User: Which surface of the protease inhibitor Inh, from an unclassified Variovorax, does this antibody Fv cover?

Target: MNRMPMLCLIAFTALNCDAQTEALDGAWVAKWNAPNGTGREAKVAIKGEQGTWKMATSRMNREDPCNGNPIPFDVSKSDEGVAFAMSPSKGMAGCGQDYTLKMKKVDDKTMEGSFRDGRTFTVTRQ

Starting Fv: VH: QVQLVQSGAEVKETGESLNISCKVSGNPSLRAPTSWVRQMPGNGLEWMGRIILYRSDTNYRPSFQGHVTISADKSTSTAYLQWRSLKASDTAMYYCARDRDPPPPEDLPFLIFAIWGQGTMVTVSS VL: EIVMTQSPLTLPVTPGAPASISCRSSQSLLINNIINALDWYLQKPGQSPQLLIYLASNRDSGVPDRFSGSGSGTDFTLKISRVEAEDVGVYYCMQSLTGADFGQGTRLEIK

The two are predicted to dock like this:
């Protein structure tokens, strides 16, 4: 079986494969503040190397094409942390160009990153 | 990638109407403001106003309010700068400018001109 | 709205020398003690302006690291560690706290 190591056979490496594949899977909430201090949040779901980022729906932003619509992203991990390669271009029209969010694990359930303007955000496991 | 392509140069007479355009290509965010910036011959840059495409939300520098109209067609991602009656003092280079795309957390009135159109020269003779 | 004052208005520089441009605003540009709504732009001869530094200190993508921005509140500085011939043009600061206002520009020249 020329692809057995890539399939992570349960009989040989079940615990190790489960630990590697489960590191980020699950539901998370991203939180940050708008420049005026107003709180913002997004629901984040991760499965394997893929996820979605869905901002909370607001009455003030109903006409916004990104409001309430999930943005798909790919997940990568490295020695320096976690990256979400955000692909709004694959999700919906008018929601913008692709970009990358970089973050570091703070503890078992919290990751922190910064936007390009220096504001921090947290991504917390639910 | 997002680009701004402006309509061609205009040679007009005092009292004529004019409409110049700025097309935003490359799957732009409709949440990011698109601004018009004037540069009179031999002078610096002057912000005229901006529009948020997804709801045609405008904000003008007070000195331009009532003199020009900023509008948009969100289906074509195009912003417009319009004069009902041109004056000789309207002779200038006109740029459109906007941010690349705001990440989800940014509030829209935050102006960063990461992308500029090529400019539209408007010459108004007496 | 906000008066943006640049100095000097003309800056002759020997190639390879450092350059420094000052921008002062009539009101504080600091939002929530975190964000300074101040950008720097370069307009090279015959070209559209281009973003160099956003929010006081962040280099835009593709801008060489010899450009740096600093300052907070009402006083801001753009520095070029080693001026090159391609840096010739007019430099503008811009506030975006309320609408936008540009400084009057600083013309950088090679002498």
């Amino acid at each position: 079986m020329n692809r057995m190591p890539m399939l992570c056979l349960i009989a040989f490496t079940a615990l190790n494969c489960d630990a590697q594949t489960e590191a980020l899977d699950g539901a998370w909430v991203a939180k940050w503040n708008a420049p005026n201090g107003t709180g913002r949040e997004a629901k984040v779901a991760i499965k394997g190397e893929q996820g979605t980022w869905k901002m909370a729906t607001s009455r003030m932003n109903r006409e916004d094409p990104c409001n309430g619509n999930p943005i798909p992203f790919d997940v990568s991990k490295s020695d320096e942390g976690v990256a979400f390669a955000m692909s709004p271009s694959k999700g919906m029209a008018g929601c913008g160009q692709d970009y990358t969010l970089k973050m570091k694990k703070v503890d078992d359930k919290t990751m922190e990153g910064s936007f390009r303007d220096g504001r921090t955000f947290t991504v917390t496991r639910q | 990638q997002v680009q701004l392509v402006q309509s061609g140069a205009e040679v007009k007479e005092t009292g004529e109407s004019l409409n110049i355009s700025c097309k935003v290509s490359g799957n732009p965010s409709l949440r990011a403001p698109t601004s018009w910036v004037r540069q009179m011959p031999g002078n610096g840059l002057e912000w005229m106003g901006r529009i948020i495409l997804y709801r045609s939300d405008t904000n003008y520098r007070p000195s331009f309010q009532g003199h020009v109209t900023i509008s948009a067609d969100k289906s074509t991602s195009t912003a417009y700068l319009q004069w009902r009656s041109l004056k000789a003092s309207d002779t200038a280079m006109y740029y459109c400018a906007r941010d690349r795309d705001p990440p989800p957390p940014e509030d829209l009135p935050f102006l960063i001109f990461a992308i500029w159109g090529q400019g539209t020269m408007v010459t108004v003779s007496s | 709205e906000i008066v943006m004052t640049q100095s000097p208005l003309t800056l002759p520089v020997t190639p390879g020398a450092p350059a420094s441009i000052s921008c002062r605003s009539s009101q504080s540009l600091l939002i929530n003690n975190i964000i300074n709504a101040l950008d720097w732009y370069l307009q090279k001869p015959g070209q559209s302006p281009q973003l160099l530094i956003y929010l006081a200190s962040n280099r835009d993508s593709g801008v060489p690291d010899r450009f740096s921005g600093s300052g907070s509140g009402t006083d801001f500085t753009l520095k070029i560690s080693r001026v090159e011939a391609e840096d010739v043009g007019v430099y503008y600061c811009m506030q975006s706290l309320t609408g936008a206002d540009f400084g009057q520009g600083t013309r950088l020249e090679i002498k």

Model: It covers strand residues including Trp32, Arg40, Tyr99 and Phe115, plus loops around Pro35, Asp64, Gly94 and Arg116. All structures and binding effects here, however believable, are computed rather than measured. Binder residues are marked HC (heavy chain) or LC (light chain), unmarked residues are the target's, and numbering is sequential along each chain. The reference is the best design so far, initially this Fv.

User: Do HC glutamate 106 to aspartate and HC aspartate 107 to glutamate make this a weaker binder?

Model: No, predicted binding is about the same, so the reference stays. The acids change partners: HC Asp106 leaves Arg116 to pair with Arg40 and touch Met55, while HC Glu107 leaves Arg40 to pair with Arg119 and touch Ala34. Each still has a salt bridge, which may explain the tie.

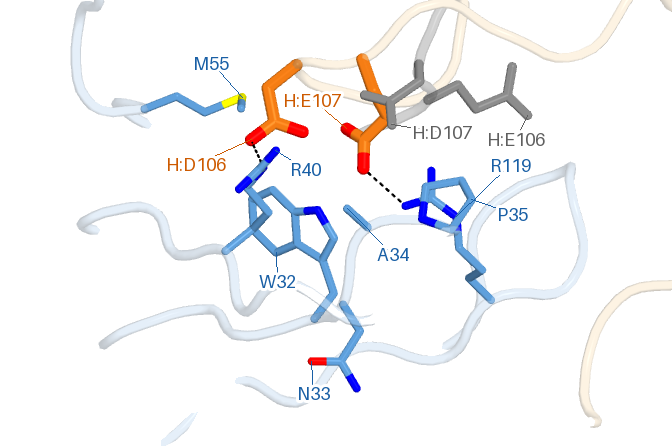
HC glutamate 106 to aspartate and HC aspartate 107 to glutamate are overlaid near Ala34, Arg40, Met55 and Arg119, with old side chains gray, new ones orange and target residues blue. Only one of the repeated predictions is pictured each time, with dashes for its possible hydrogen bonds; the description keeps to bonds found in a majority of the models.

User: Would I regret ordering HC arginine 55 to lysine with HC aspartate 99 to asparagine?

Model: Probably; predicted binding gets worse. In the reference, HC Arg55 grazes Met60 and Glu63, and HC Asp99 forms a salt bridge with Arg116 that neutral asparagine cannot make. The candidate has no reliable structure, and neither mutation can be singled out.

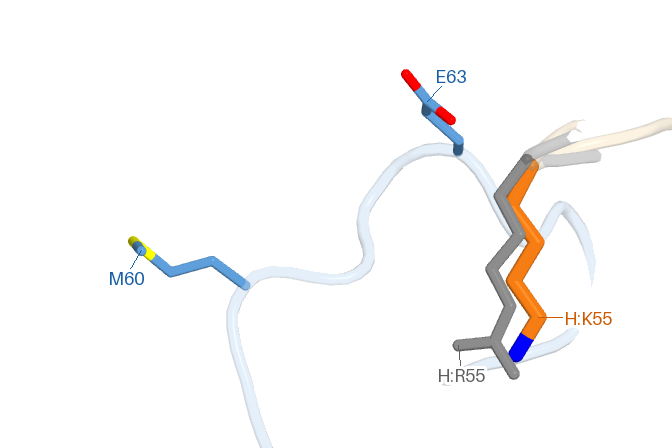
HC arginine 55 to lysine is shown with Met60 and Glu63.

User: Is binding impaired by HC glycine 26 to serine?

Model: No, it's predicted to be preserved, and the reference stands. The glycine backbone hydrogen-bonds to Gln97, whereas serine only brushes that residue, suggesting the bond contributes little.

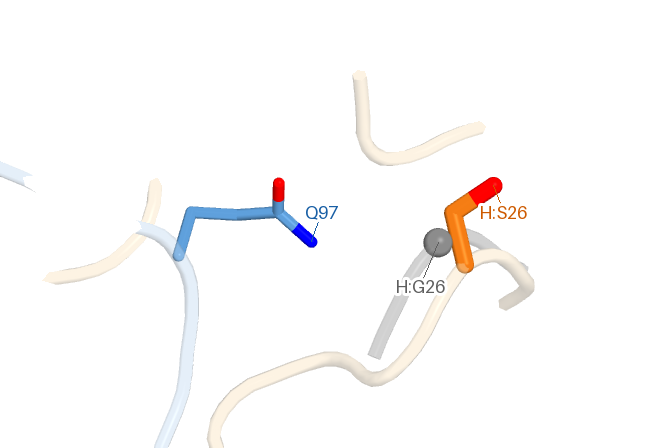
HC glycine 26 to serine is shown beside Gln97.

User: How do HC arginine 31 to asparagine and LC leucine 55 to lysine change affinity?

Model: They are predicted to lower it sharply. HC Arg31, in CDR-H1, forms a salt bridge with Asp64 and lies against Cys66, while LC Leu55 touches Asp117. Losing that charge pair is a plausible cause, but the mutations come together and their new contacts are uncertain.

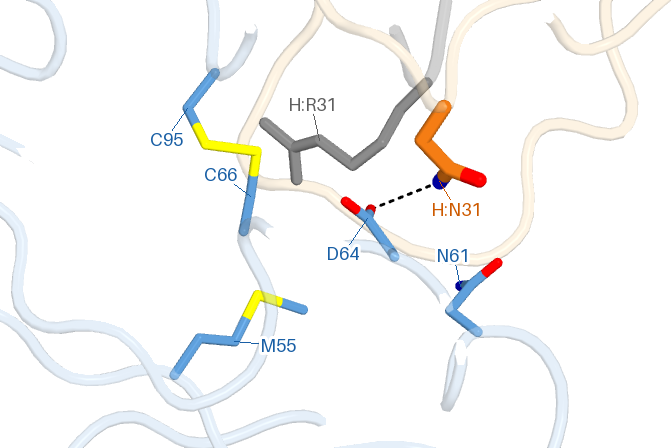
HC arginine 31 to asparagine is shown with Asn61, Asp64, Cys66 and Cys95.

User: Does HC asparagine 27 to lysine confer improved recognition of the target?

Model: No; modelled recognition is essentially unaffected, so asparagine stays. Its hydrogen bonds to the backbone of Gly94 and Gly96 give way to glancing contacts with Ser89, Gly96 and Gln97. Those bonds also appear dispensable.

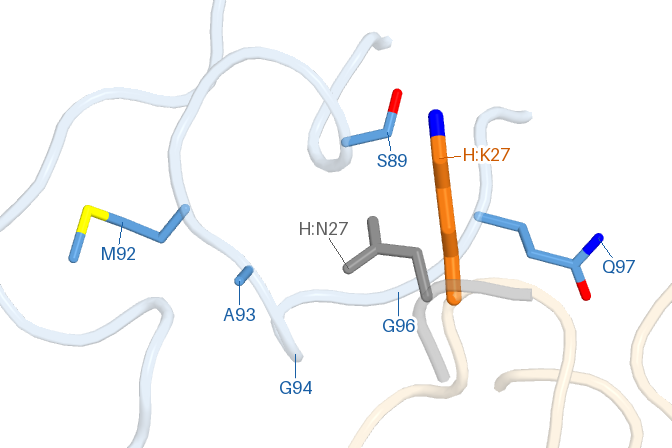
HC asparagine 27 to lysine is shown with Ser89, Gly94, Gly96 and Gln97.

User: Report the expected binding outcome of HC arginine 55 to histidine with LC asparagine 32 to arginine.

Model: Likely impaired relative to the reference. Histidine largely removes a positive charge near Glu63, and bulky arginine replaces an amide that hydrogen-bonds to the Pro35 backbone. Without a dependable model of this candidate, either could be responsible.

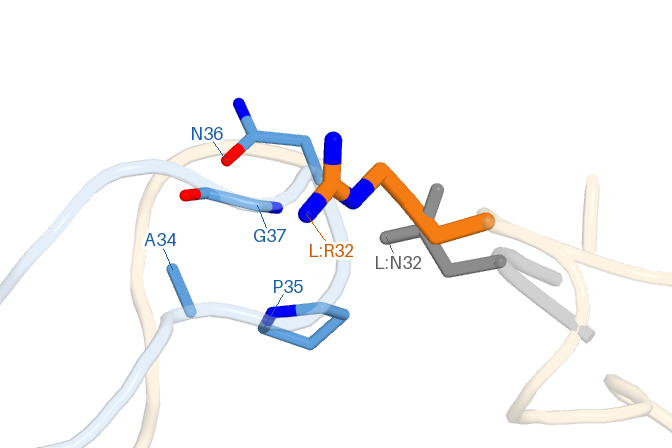
LC asparagine 32 to arginine is shown with Ala34, Pro35 and Asn36.

User: Do HC proline 103 to asparagine and HC proline 105 to leucine make this a weaker binder?

Model: No, a stronger one is predicted, and both CDR-H3 mutations enter the reference. HC Pro105 touches Trp32 and Phe115; leucine keeps both, reaches Trp53, Met55 and Leu101, and hydrogen-bonds to Trp32 through its backbone. HC Asn103 rests against Tyr99, where proline merely skims Phe115. Fuller coverage of this hydrophobic patch plausibly outweighs contacts lost at Gly96 and Gln97, though neither mutation is tested alone.

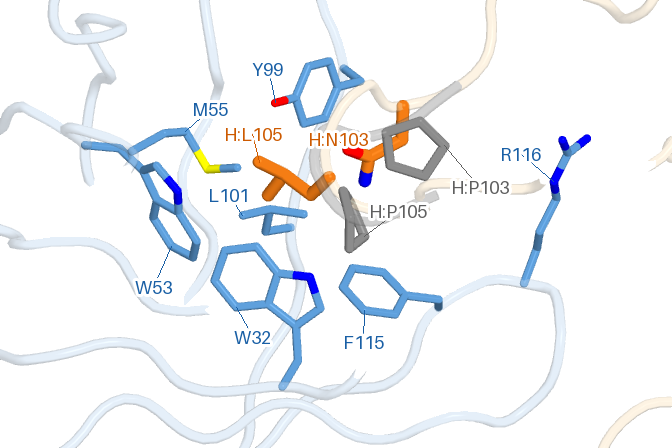
HC proline 103 to asparagine and HC proline 105 to leucine are shown with Trp32, Trp53, Met55, Tyr99, Leu101 and Phe115.

User: Is HC glutamate 106 to glutamine with LC tyrosine 54 to methionine something I'd regret ordering?

Model: Probably; binding is expected to worsen. Glutamine keeps the backbone hydrogen bond to Arg119 but replaces the salt bridge to Arg116 with a hydrogen bond. LC Met54 touches Arg116 as tyrosine does, so the missing charge seems the likelier cause.

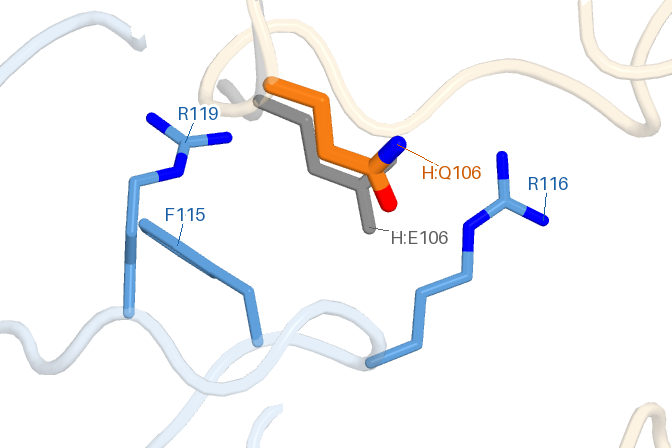
HC glutamate 106 to glutamine is shown with Phe115, Arg116 and Arg119.

User: Is binding impaired by HC aspartate 107 to glutamate alone?

Model: Not at all; it's predicted to be enhanced, and this candidate becomes the reference. The Arg40 salt bridge persists, and neighboring HC Glu106 gains a hydrogen bond to the Arg116 backbone, although LC Ile35 leaves Arg119. The longer acid may let the loop settle better. Its earlier tie involves a different loop, including HC Asp106.

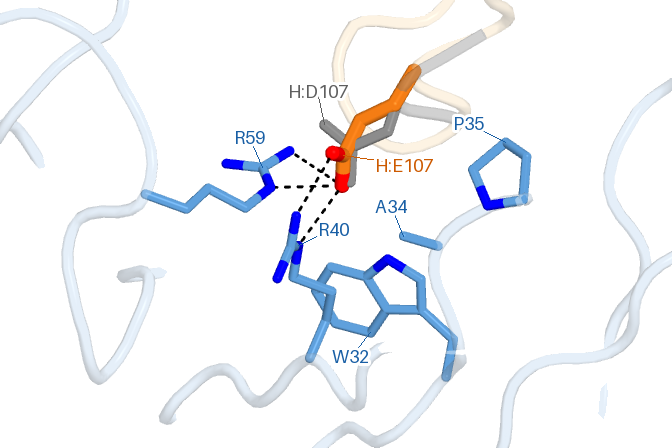
HC aspartate 107 to glutamate is shown with Trp32, Pro35 and Arg40.

User: How does HC glutamate 106 to arginine change affinity?

Model: It probably lowers it greatly, according to the prediction. Glutamate lies against Phe115, pairs with Arg116 and bonds through its backbone to Arg119. The candidate cannot be placed reliably, but a positive charge beside two target arginines presumably turns attraction into repulsion.

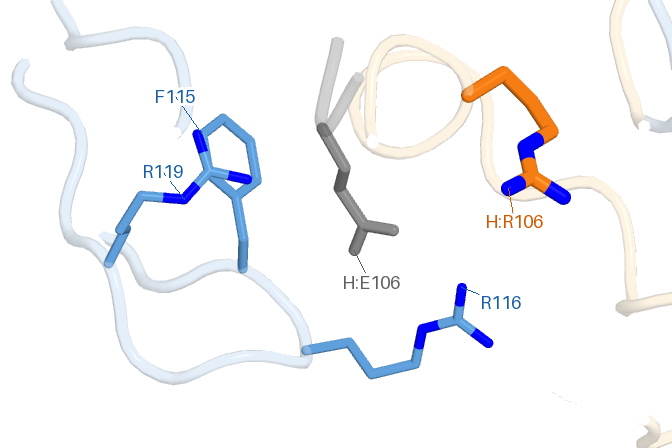
HC glutamate 106 to arginine is laid onto the reference pose beside Phe115, Arg116 and Arg119.

User: Does HC leucine 108 to methionine improve recognition?

Model: No; predicted recognition is about the same, so leucine remains. Both flexible hydrophobic side chains lean on Asp117. Changes elsewhere, including a new salt bridge from HC Lys74 to Glu63, bring no net benefit.

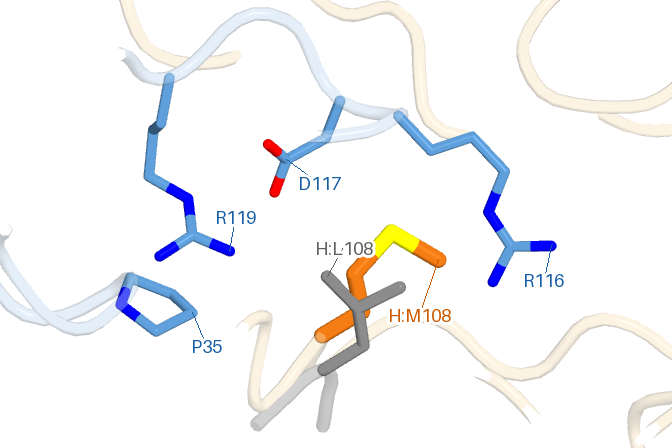
HC leucine 108 to methionine is shown with Pro35, Arg116, Asp117 and Arg119.

User: Report the expected outcome of HC phenylalanine 110 to leucine with LC tyrosine 54 to lysine.

Model: Likely improved relative to the reference, and both are carried forward. HC Leu110 grazes Arg116, where phenylalanine has no stable contact, while framework residue LC Lys54 gives up tyrosine's contact with Arg116. These local changes don't explain the gain. It may be indirect: HC Asn27 and LC Asn32 gain hydrogen bonds to the backbones of Gly94 and Asp117 respectively, and HC Glu107 meets Pro35, even as HC Asp99 loses its salt bridge.

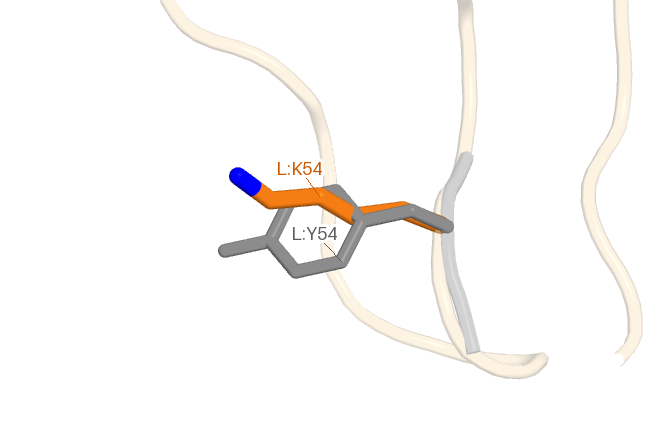
LC tyrosine 54 to lysine is shown with the old binder laid onto the new pose.

User: Does LC isoleucine 31 to tyrosine weaken the binder?

Model: No, computed binding is effectively unchanged, and isoleucine stays. Tyrosine turns a faint CDR-L1 contact with Asp117 into a fuller one, but extra bulk against this charged residue apparently adds little.

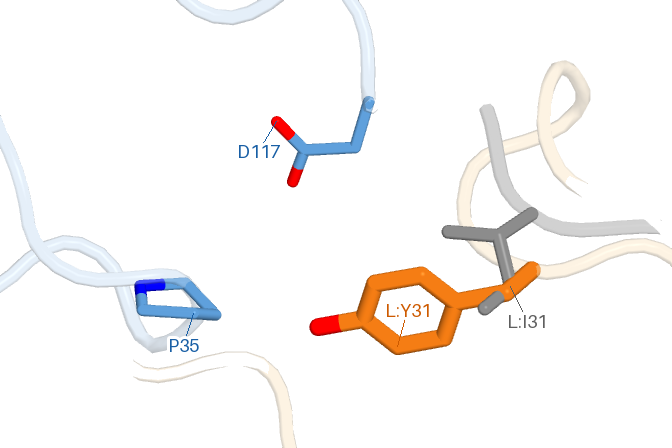
LC isoleucine 31 to tyrosine is shown with Pro35 and Asp117.

User: Would I regret ordering HC serine 29 to isoleucine with HC leucine 108 to phenylalanine?

Model: Probably; predicted binding gets much worse. HC Ser29 skims Gly94, Cys95 and Gly96, and HC Leu108 sits against Asp117. Both replacements are larger, so either might crowd the interface, but there is no trustworthy structure to show it.

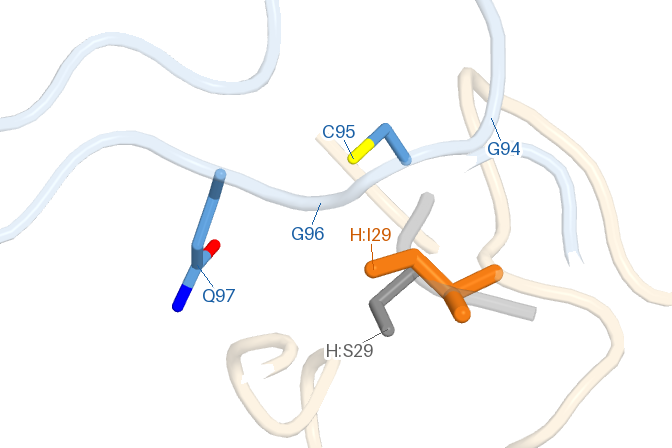
HC serine 29 to isoleucine is shown with Gly94, Cys95, Gly96 and Gln97.

User: Is binding impaired by HC leucine 30 to tyrosine with HC glutamate 106 to arginine?

Model: Yes, it's predicted to be severely impaired. HC Tyr30 keeps the backbone hydrogen bond with Gly94 and adds contacts with Glu63, Asp64 and Pro65. However, HC Arg106 loses glutamate's hold on Phe115, Arg116 and Arg119, the binder shifts, and HC Leu108 and LC Asn32 leave Asp117. Since this arginine is very damaging alone, it is the likely cause.

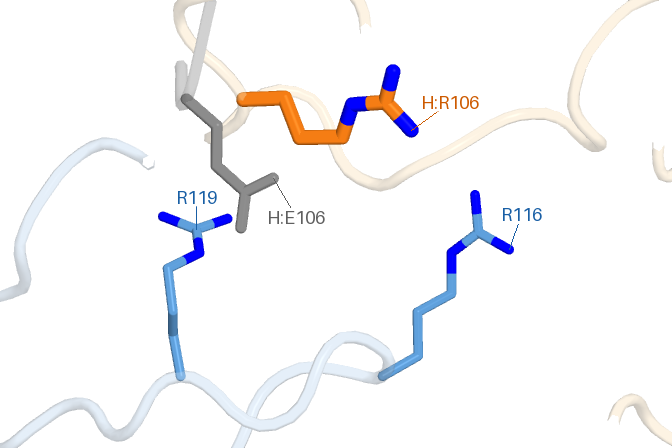
HC glutamate 106 to arginine is shown near Arg116 and Arg119, with the old binder laid onto the new pose.

User: How do HC tyrosine 54 to leucine and LC asparagine 32 to arginine change affinity?

Model: They are expected to leave it about unchanged, so neither is kept. HC Leu54 covers Glu63 and Asp64 as tyrosine does. LC Arg32 turns asparagine's hydrogen bond with the Asp117 side chain into a salt bridge but approaches Arg119, so attraction and repulsion may cancel. This tolerance hints that HC His55 accounts for the earlier loss alongside LC Arg32, although the backgrounds differ.

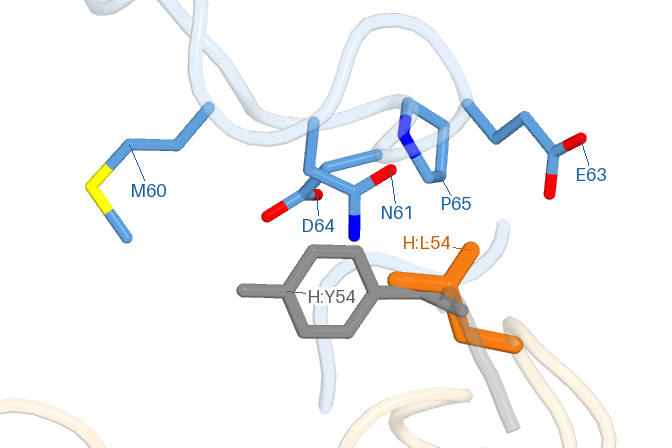
HC tyrosine 54 to leucine is shown with Asn61, Glu63, Asp64 and Pro65.

User: Which design is best overall?

Model: The best is the current reference: VH: QVQLVQSGAEVKETGESLNISCKVSGNPSLRAPTSWVRQMPGNGLEWMGRIILYRSDTNYRPSFQGHVTISADKSTSTAYLQWRSLKASDTAMYYCARDRDPNPLEELPLLIFAIWGQGTMVTVSS VL: EIVMTQSPLTLPVTPGAPASISCRSSQSLLINNIINALDWYLQKPGQSPQLLIKLASNRDSGVPDRFSGSGSGTDFTLKISRVEAEDVGVYYCMQSLTGADFGQGTRLEIK

It carries HC Asn103, HC Leu105, HC Glu107, HC Leu110 and LC Lys54. It is predicted to bind far better than the starting Fv, with moderate confidence in the modelled interface.

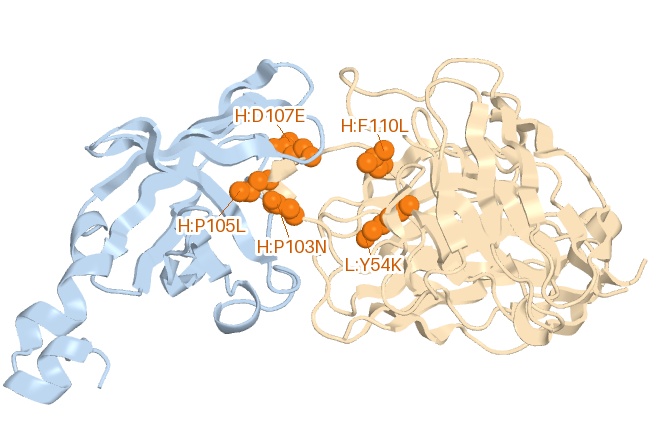
The whole final complex shows the target in pale blue and the binder in pale orange, with side chains that differ from the start as orange spheres.

User: What does this target want from a binder?

Model: The predictions favor a CDR-H3 that combines hydrophobic packing with acids. HC Leu105 fits among Trp32, Trp53, Leu101 and Phe115, accompanied by HC Asn103 against Tyr99. HC Glu106 pairs with Arg116, and HC Glu107, preferred over aspartate in this loop, pairs with Arg40. Leucine or methionine suits HC position 108, and HC Leu110 with LC Lys54 is favored as a pair despite little direct contact.

The predictions also favor keeping HC Arg31 against Asp64, and perhaps HC Arg55, and they disfavor enlarging HC positions 29 and 108 together, though all of that rests on paired mutations. The substitutions at HC positions 26, 27 and 54 and LC position 31 appear to matter little. The clearest thing to avoid is a positive side chain at HC position 106, beside the target's Arg116 and Arg119.